# Side-chain replacements in a minibinder against a bacterial ester cyclase

A phenylalanine in a loop, flanked by glycine and proline, marked the site on the target, a bacterial ester cyclase or one domain of it. Nearby, a helix presented a leucine among charged residues.

Target sequence: MKPLYSAKILAANVGLYVNGDFAAVEDYFATDYVAHIAGDDLSLGHAGIRKVLSVYRRAFSDFQVDVEILVQSKDRVAWQRTLQGTQLGAFKGFPASQKQIVWRDMVTSRFQNDLIAEEWIVTDLAEQLLASRKR

Starting binder, 68 residues: MKKRSAKDEEQVKKFREIIERAKKKDPGAEELVEELEKAIKEGATAEEILEIMRKHKDGLRVLRYLKI

A model of the two together, with the target as the first chain:
């Protein structure tokens, strides 16, 4: 496994989600970054990444993230993360629950010029948000 | 018929977008889509919409059209 790639993935998750260091997006992501989430192809770039992160941070507080690097094949890294945060704001129509929400992302990242250029993301956040209404 | 707050109207607007995507792309969810549309027309709050989805077998199927 190329240590630079795994180190960048770990640092990006801590810097962006836990520390909220949105200025550092340029250190981790290519300017033409594309995310594939639930069948959507999102040509985000740096500004798009900052927008997505602001939506998450507006809805959730006290973020924690646990990253597990699984495998690297050439310029791709398969990894997963467990995220948690307290939902103090609304998220995509879900009213603030005031509960700690725990969810998981499965991710493959493709690197180009030592930056994250493209990702495929599967998430269960909607399921966890819906399940939180049971309690 | 219930009266929604301005904040609740914003949340319901997000659900309308999800429901419209599901309606267009997923005819297998038609029963739930119709139930949700009726509830929204009758003034359902975001919490009530979520309760309908939580109880329905197709709730997560519709929610897959949630986009960031």
């Amino acid at each position: 496994m190329k240590p630079l790639y795994s180190a960048k993935i770990l640092a990006a998750n801590v810097g962006l989600y836990v520390n909220g260091d949105f200025a550092a997006v340029e250190d981790y992501f290519a300017t033409d970054y594309v995310a594939h989430i639930a069948g959507d192809d999102l040509s985000l770039g740096h500004a798009g990444i900052r927008k997505v992160l602001s939506v998450y941070r507006r809805a959730f507080s006290d973020f924690q993230v646990d990253v597990e690097i699984l495998v690297q094949s050439k310029d791709r890294v398969a990894w997963q993360r467990t995220l948690q945060g307290t939902q103090l704001g609304a998220f995509k129509g879900f009213p603030a629950s005031q509960k700690q929400i725990v969810w998981r992302d499965m991710v493959t990242s493709r690197f180009q010029n030592d930056l994250i250029a493209e990702e495929w993301i599967v998430t269960d956040l909607a399921e966890q948000l819906l399940a939180s209404r049971k309690r | 018929m219930k009266k929604r707050s301005a904040k609740d109207e914003e949340q319901v607007k997000k659900f309308r977008e999800i429901i419209e995507r599901a309606k267009k792309k997923d005819p297998g969810a038609e029963e739930l889509v119709e139930e949700l549309e009726k509830a929204i027309k009758e003034g359902a709050t975001a919490e009530e919409i979520l309760e309908i989805m939580r109880k329905h077998k197709d709730g997560l199927r519709v929610l897959r059209y949630l986009k960031i």

Helix 1 of the binder lay against the target's loop from A90 to P95. Helices 3 and 4 met the target's F94 and the helical face bearing E127, L130 and R133, while the binder's tail reached the target's V52 and Y56.

All structures and binding outcomes here were predicted by a model, and none was measured experimentally. Each mutant was compared with its parent, the best design up to that point.

## K to E at position 14

Replacing K with E at position 14, in helix 1, gave a large predicted gain. Both side chains rested against the target's K92 and G93, but E14 added a salt bridge to K92, so attraction probably took the place of repulsion. The binder's I68 also gained contact with the target's V55 and F91. This mutant became the parent.

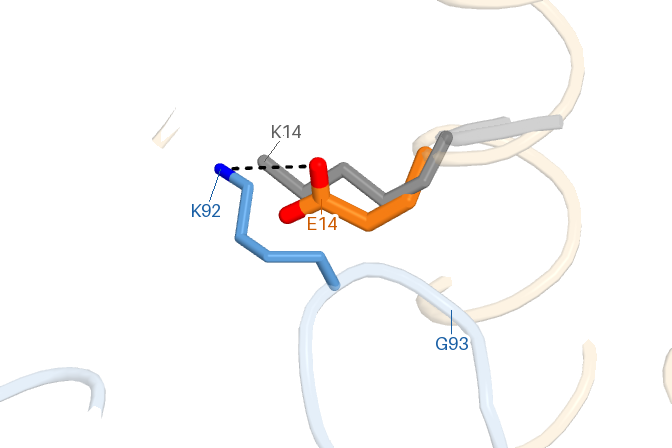
The K to E replacement at position 14 beside target K92 and G93, with the old side chain gray, the new one orange and target residues blue. Only one of the repeated predictions is pictured each time, with dashes for its possible hydrogen bonds; only those that persist from model to model count as bonds in the text.

## Q to I at position 11, L to F at 66 and I to Q at 68

With Q to I at position 11, L to F at 66 and I to Q at 68, predicted affinity decreased sharply. The model could not place this mutant reliably. In the parent, Q11 had touched the target's A90, G93 and P95, L66 its K92, and I68 a hydrophobic patch. This mutant alone could not separate their effects.

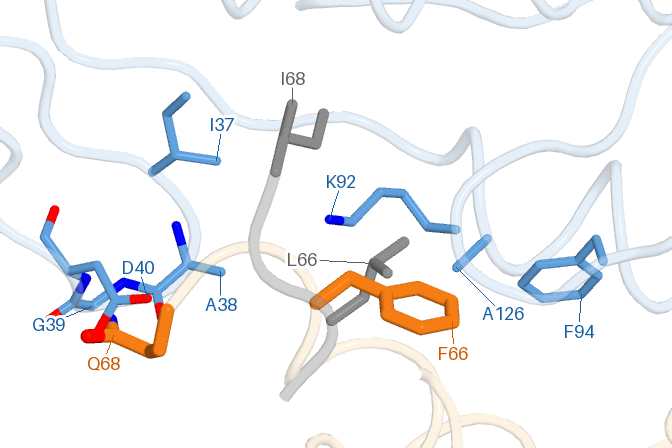
L to F at position 66 and I to Q at 68, overlaid on the parent's pose near target D40, K92 and F94.

## I to Q at position 68

The single replacement of I with Q at position 68 made a far poorer predicted binder, again with an uncertain placement. The terminal I68 had nestled against the target's V52, V55, Y56 and F91, a nonpolar surface that probably suited an amide badly. This replacement could by itself account for the preceding result.

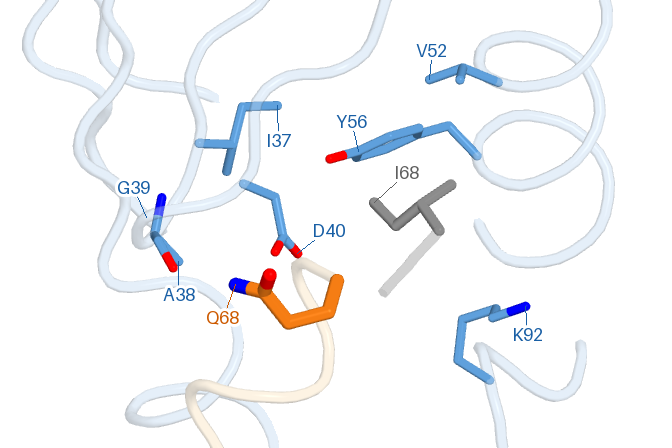
I to Q at position 68, overlaid on the parent's pose near target V52, Y56 and K92.

## R to A at position 54

Predicted affinity decreased when R was replaced with A at position 54, in helix 3. R54 had lain along the target's L130 and R133, whereas A54 reached only L130. A methyl group was apparently too short to cover this end of the target helix.

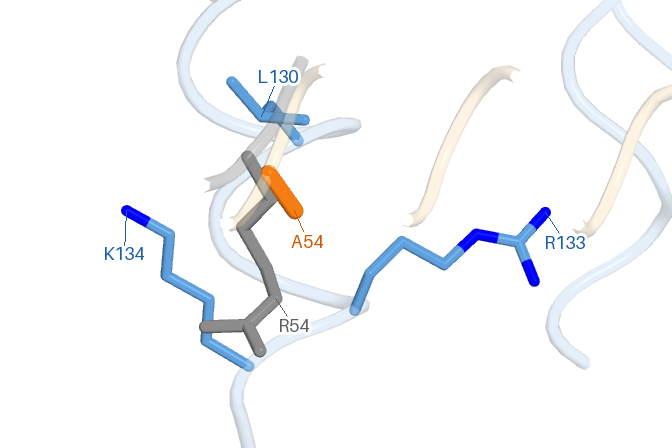
R to A at position 54, with target L130, R133 and K134.

## Q to I at position 11, E to D at 47 and R to G at 54

Combining Q to I at position 11, E to D at 47 and R to G at 54 produced a predicted loss. I11 kept the same loop contacts. D47 retained the salt bridge to the target's R133 but left P95, and G54 exchanged side-chain packing for a backbone hydrogen bond to the target's K134. The binder's E14 also lost its salt bridge. Shortening position 54 may again have contributed, though its effect was not isolated.

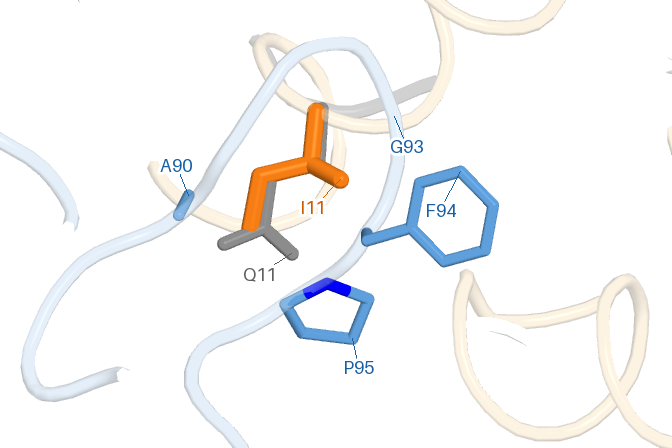
Q to I at position 11, with target A90, G93, F94 and P95.

## E to Q at position 47

Changing E to Q at position 47, in helix 3, caused a large predicted loss. E47 had paired with the target's R133 and packed against P95. Q47 formed no salt bridge and only grazed P95, and the binder's R54 also lost contact with R133. Because E and Q are similar in size, the missing charge was the likely cause.

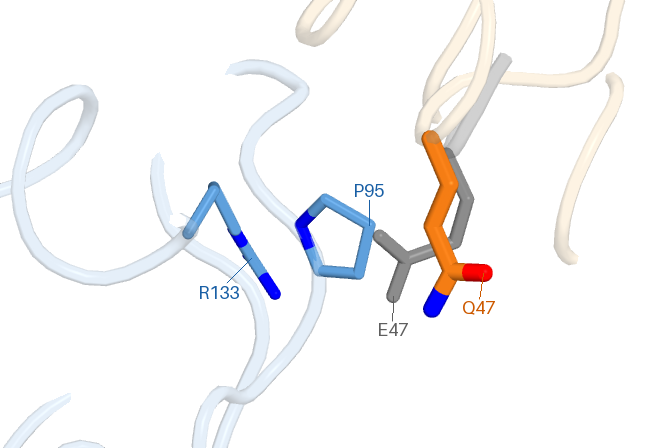
E to Q at position 47, with target P95 and R133.

## M to W at position 53

The mutant with M to W at position 53, in helix 3, was a poorer predicted binder. Both side chains made only marginal contact with the target's L130. Meanwhile, the binder's R54 separated from the target's R133, and its L60 from L130, suggesting that the bulky ring disturbed neighbors without adding useful packing.

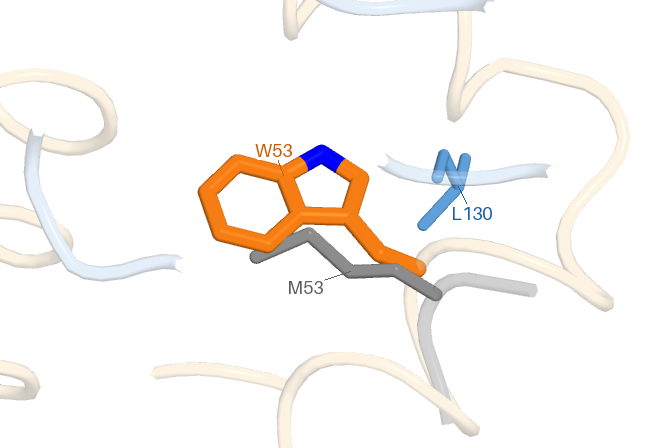
M to W at position 53, with target L130.

## L to K at position 50

Predicted affinity fell steeply with L to K at position 50, in helix 3. L50 had sat against the target's F94, P95 and R133, and the mutant had no dependable modelled arrangement. A positive charge was probably unwelcome between nonpolar rings and an arginine.

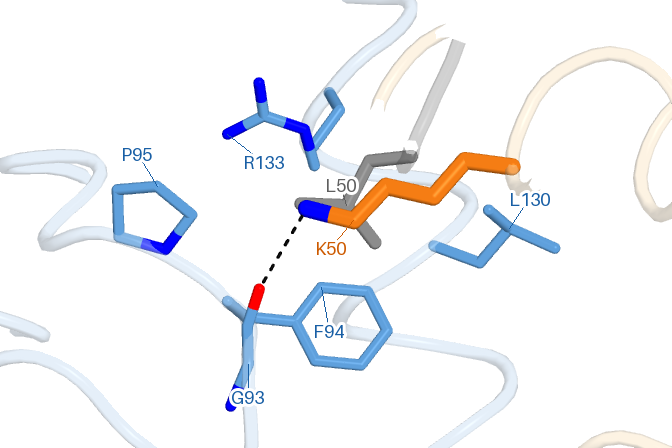
L to K at position 50, with target F94, P95, L130 and R133.

## L to N at position 63

Replacing L with N at position 63, in helix 4, decreased predicted affinity. N63 still touched the target's L130 and hydrogen-bonded to the backbone of A126, but gave up the contact with F94. New salt bridges joined the binder's R21 and R64 to the target's D40 and E127, respectively, while that of E14 disappeared. The polar additions apparently did not repay the lost hydrophobic packing.

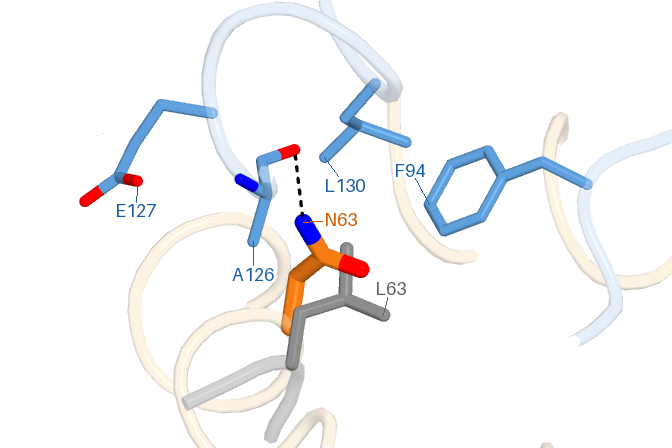
L to N at position 63, with target F94, A126, E127 and L130.

## E to P at position 14, R to Q at 54 and K to R at 67

Together, E to P at position 14, R to Q at 54 and K to R at 67 gave a much poorer predicted binder. P14 could not form a salt bridge with the target's K92 and may have distorted helix 1. Q54 kept its packing and hydrogen-bonded to the target's L130 backbone. R67 added contact with the target's D40 but lacked the backbone hydrogen bond to K92. Proline was a plausible cause, but was not tested alone.

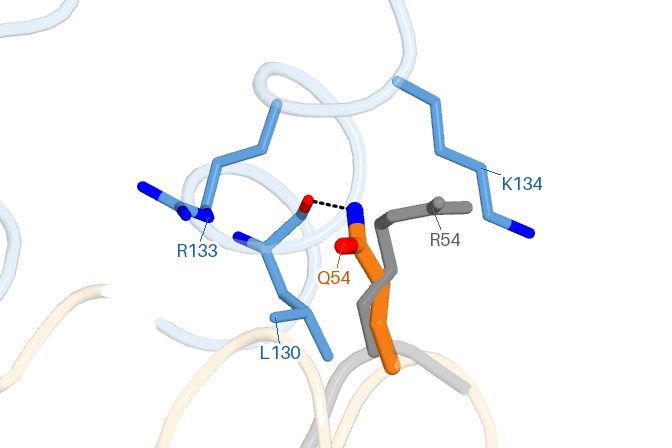
R to Q at position 54, with target L130, R133 and K134.

## F to L at position 15, E to D at 47 and L to K at 60

Predicted affinity increased with F to L at position 15, E to D at 47 and L to K at 60. L15 kept contact with the target's G93 but not F94, and D47 preserved the salt bridge to R133. K60 left the target's L130 and stayed beside E127, a plausible charge match, although no salt bridge appeared.

The binder's L50 and L63 gained contact with the target's L130 and A126, respectively, while E14 lost its salt bridge. The gain could not be assigned to any one replacement, and all three were carried forward.

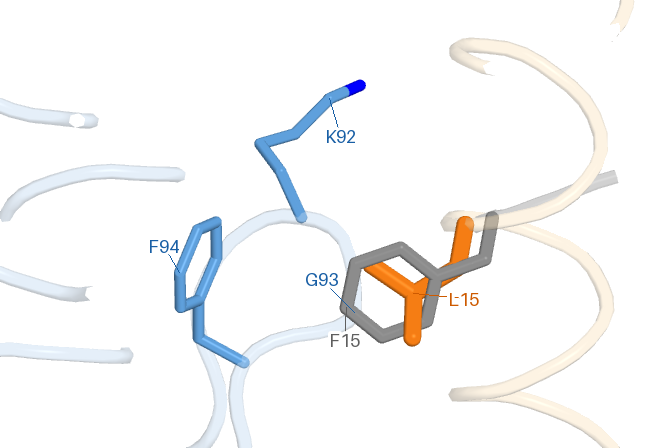
F to L at position 15, with target K92, G93 and F94.

## L to Q at position 15

Replacing L with Q at position 15, in helix 1, brought a predicted gain. Q15 stayed against the target's G93 and added a hydrogen bond to its backbone, which glycine leaves accessible. The binder's Q11 also bonded to that backbone, E14 recovered its salt bridge, and L66 reached the target's F94. An amide seemed to suit this loop better than a purely nonpolar group, and the mutant became the parent.

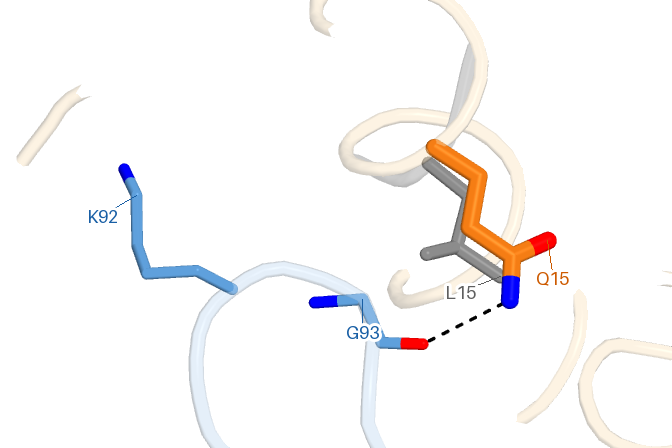
L to Q at position 15, with target K92 and G93.

## R to K at position 54

With R to K at position 54, predicted affinity was essentially unchanged. R54 had touched the target's L130 and K134. K54 kept the L130 contact and hydrogen-bonded to the backbone of A131 and R133. Either long, basic side chain appeared to serve, and the parent retained R54.

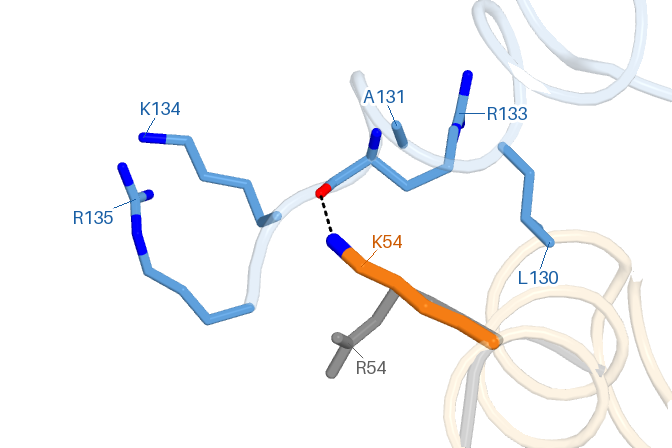
R to K at position 54, with target L130, A131, R133 and K134.

## Q to K at position 11, R to Y at 54 and L to H at 66

A large predicted loss followed Q to K at position 11, R to Y at 54 and L to H at 66. The parent's Q11 had hydrogen-bonded to the backbone of the target's G93 and F94, R54 had covered L130, and L66 had met K92 and F94. With no reliable placement for the mutant, contacts could not show which replacement mattered.

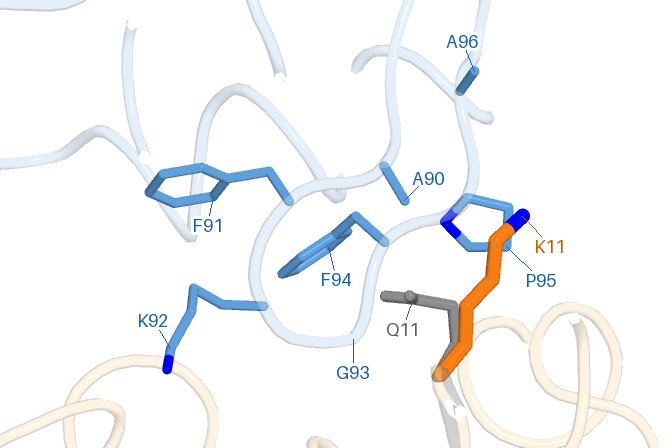
Q to K at position 11, overlaid on the parent's pose near target A90, G93, F94 and P95.

## E to I at position 14, Q to N at 15 and L to F at 50

The mutant carrying E to I at position 14, Q to N at 15 and L to F at 50 was a far poorer predicted binder. Its position on the target was uncertain. I14 removed the charge that had paired with the target's K92, N15 shortened the amide that had reached G93, and F50 added bulk where leucine had met F94. Any of these could have contributed.

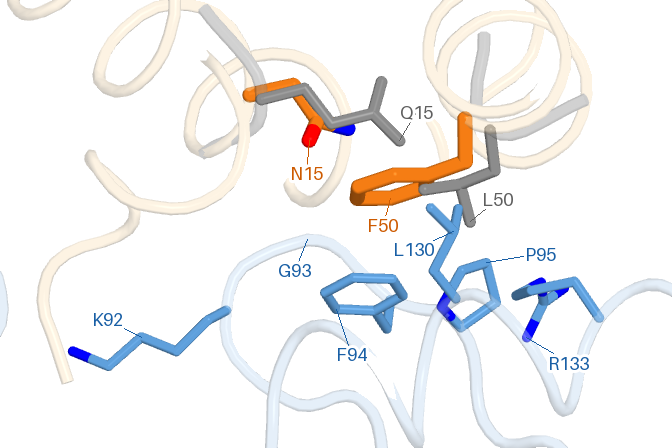
L to F at position 50 and Q to N at 15, with target G93, F94, L130 and R133.

## L to F at position 50

On its own, L to F at position 50 greatly decreased predicted affinity. F50 kept the contacts with the target's F94, L130 and R133 and added G93. However, the binder's E14 lost its salt bridge and I68 left the target's V55. The larger ring may have shifted the whole binder, so hydrophobicity alone seemed insufficient here.

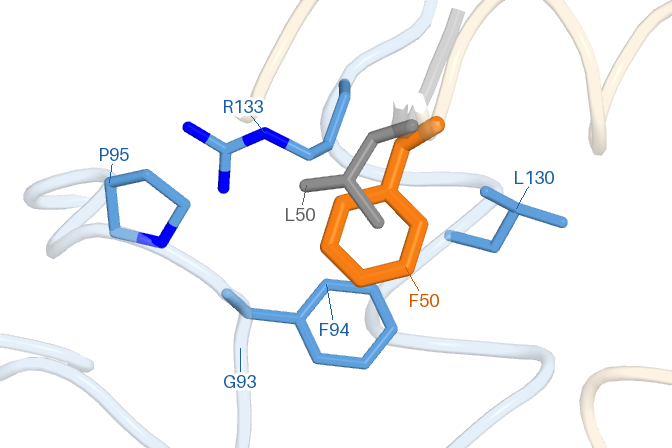
L to F at position 50, with target G93, F94, L130 and R133.

## Q to R at position 11, M to R at 53 and L to I at 66

Introducing Q to R at position 11, M to R at 53 and L to I at 66 led to a large predicted loss. R11 lay on the target loop without the hydrogen bonds of Q11, R53 still touched the target's L130, and I66 exchanged the target's F94 for A126. The binder's E14 traded its salt bridge for a hydrogen bond to the target's G93 backbone. A weaker hold on the loop was plausible, but no single cause was established.

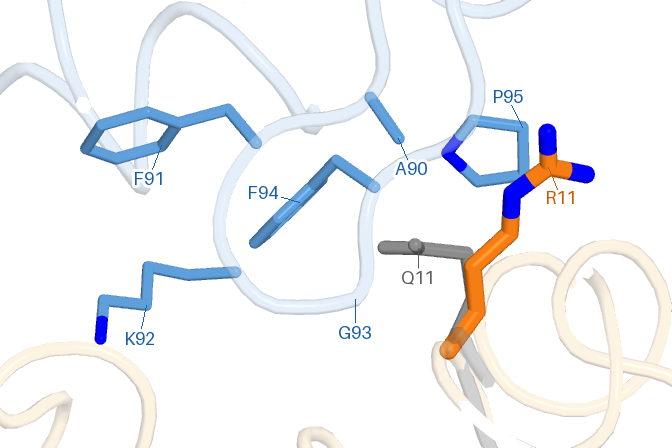
Q to R at position 11, with target A90, G93, F94 and P95.

## L to F at position 66

Predicted affinity decreased with L to F at position 66, in the binder's tail. F66 kept contact with the target's F94 but moved from K92 to A126. The binder's L63 left the target's F94, I68 left V55, and E14 lost its salt bridge. The ring probably displaced neighbors that had fitted around leucine.

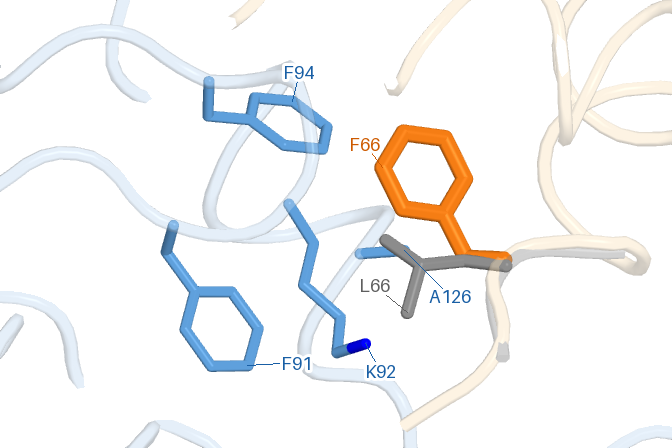
L to F at position 66, with target F91, K92, F94 and A126.

## The final design

The best design was the mutant in which position 15 became Q. It differed from the start by K to E at position 14, F to Q at 15 (by way of L), E to D at 47 and L to K at 60. Its predicted affinity was far higher, and its interface was modelled with confidence.

Final sequence: MKKRSAKDEEQVKEQREIIERAKKKDPGAEELVEELEKAIKEGATADEILEIMRKHKDGKRVLRYLKI

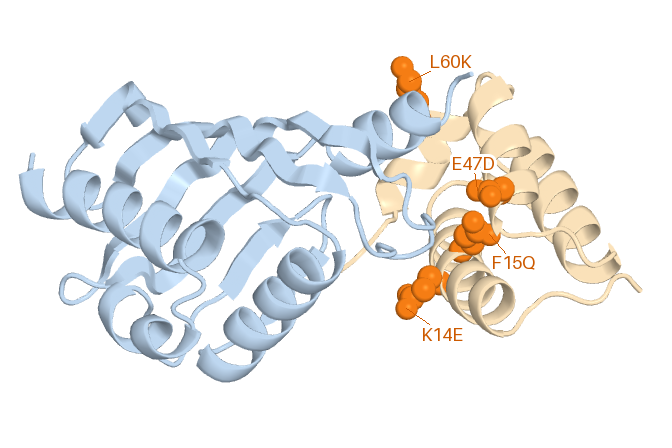
The final complex, with the target pale blue, the binder pale orange and side chains that differ from the start as orange spheres.

## What the predictions favored

The predictions favored leucines at binder positions 50, 63 and 66 around the target's F94, with I68 on the patch formed by the target's V52, V55, Y56 and F91. Around this nonpolar center they favored matched polar groups: E14 opposite the target's K92, an acid at position 47 opposite its R133, and Q15 against its G93 backbone. Position 54 accepted R or K beside the target's L130. The binder's Q11 and K60 also belonged to the final interface, but neither position was tested alone.

The replacements to avoid, by these predictions, were polar or charged groups at positions 50, 63 and 68, aromatic bulk at 50, 53 and 66, loss of the charge at 47, and truncation at 54.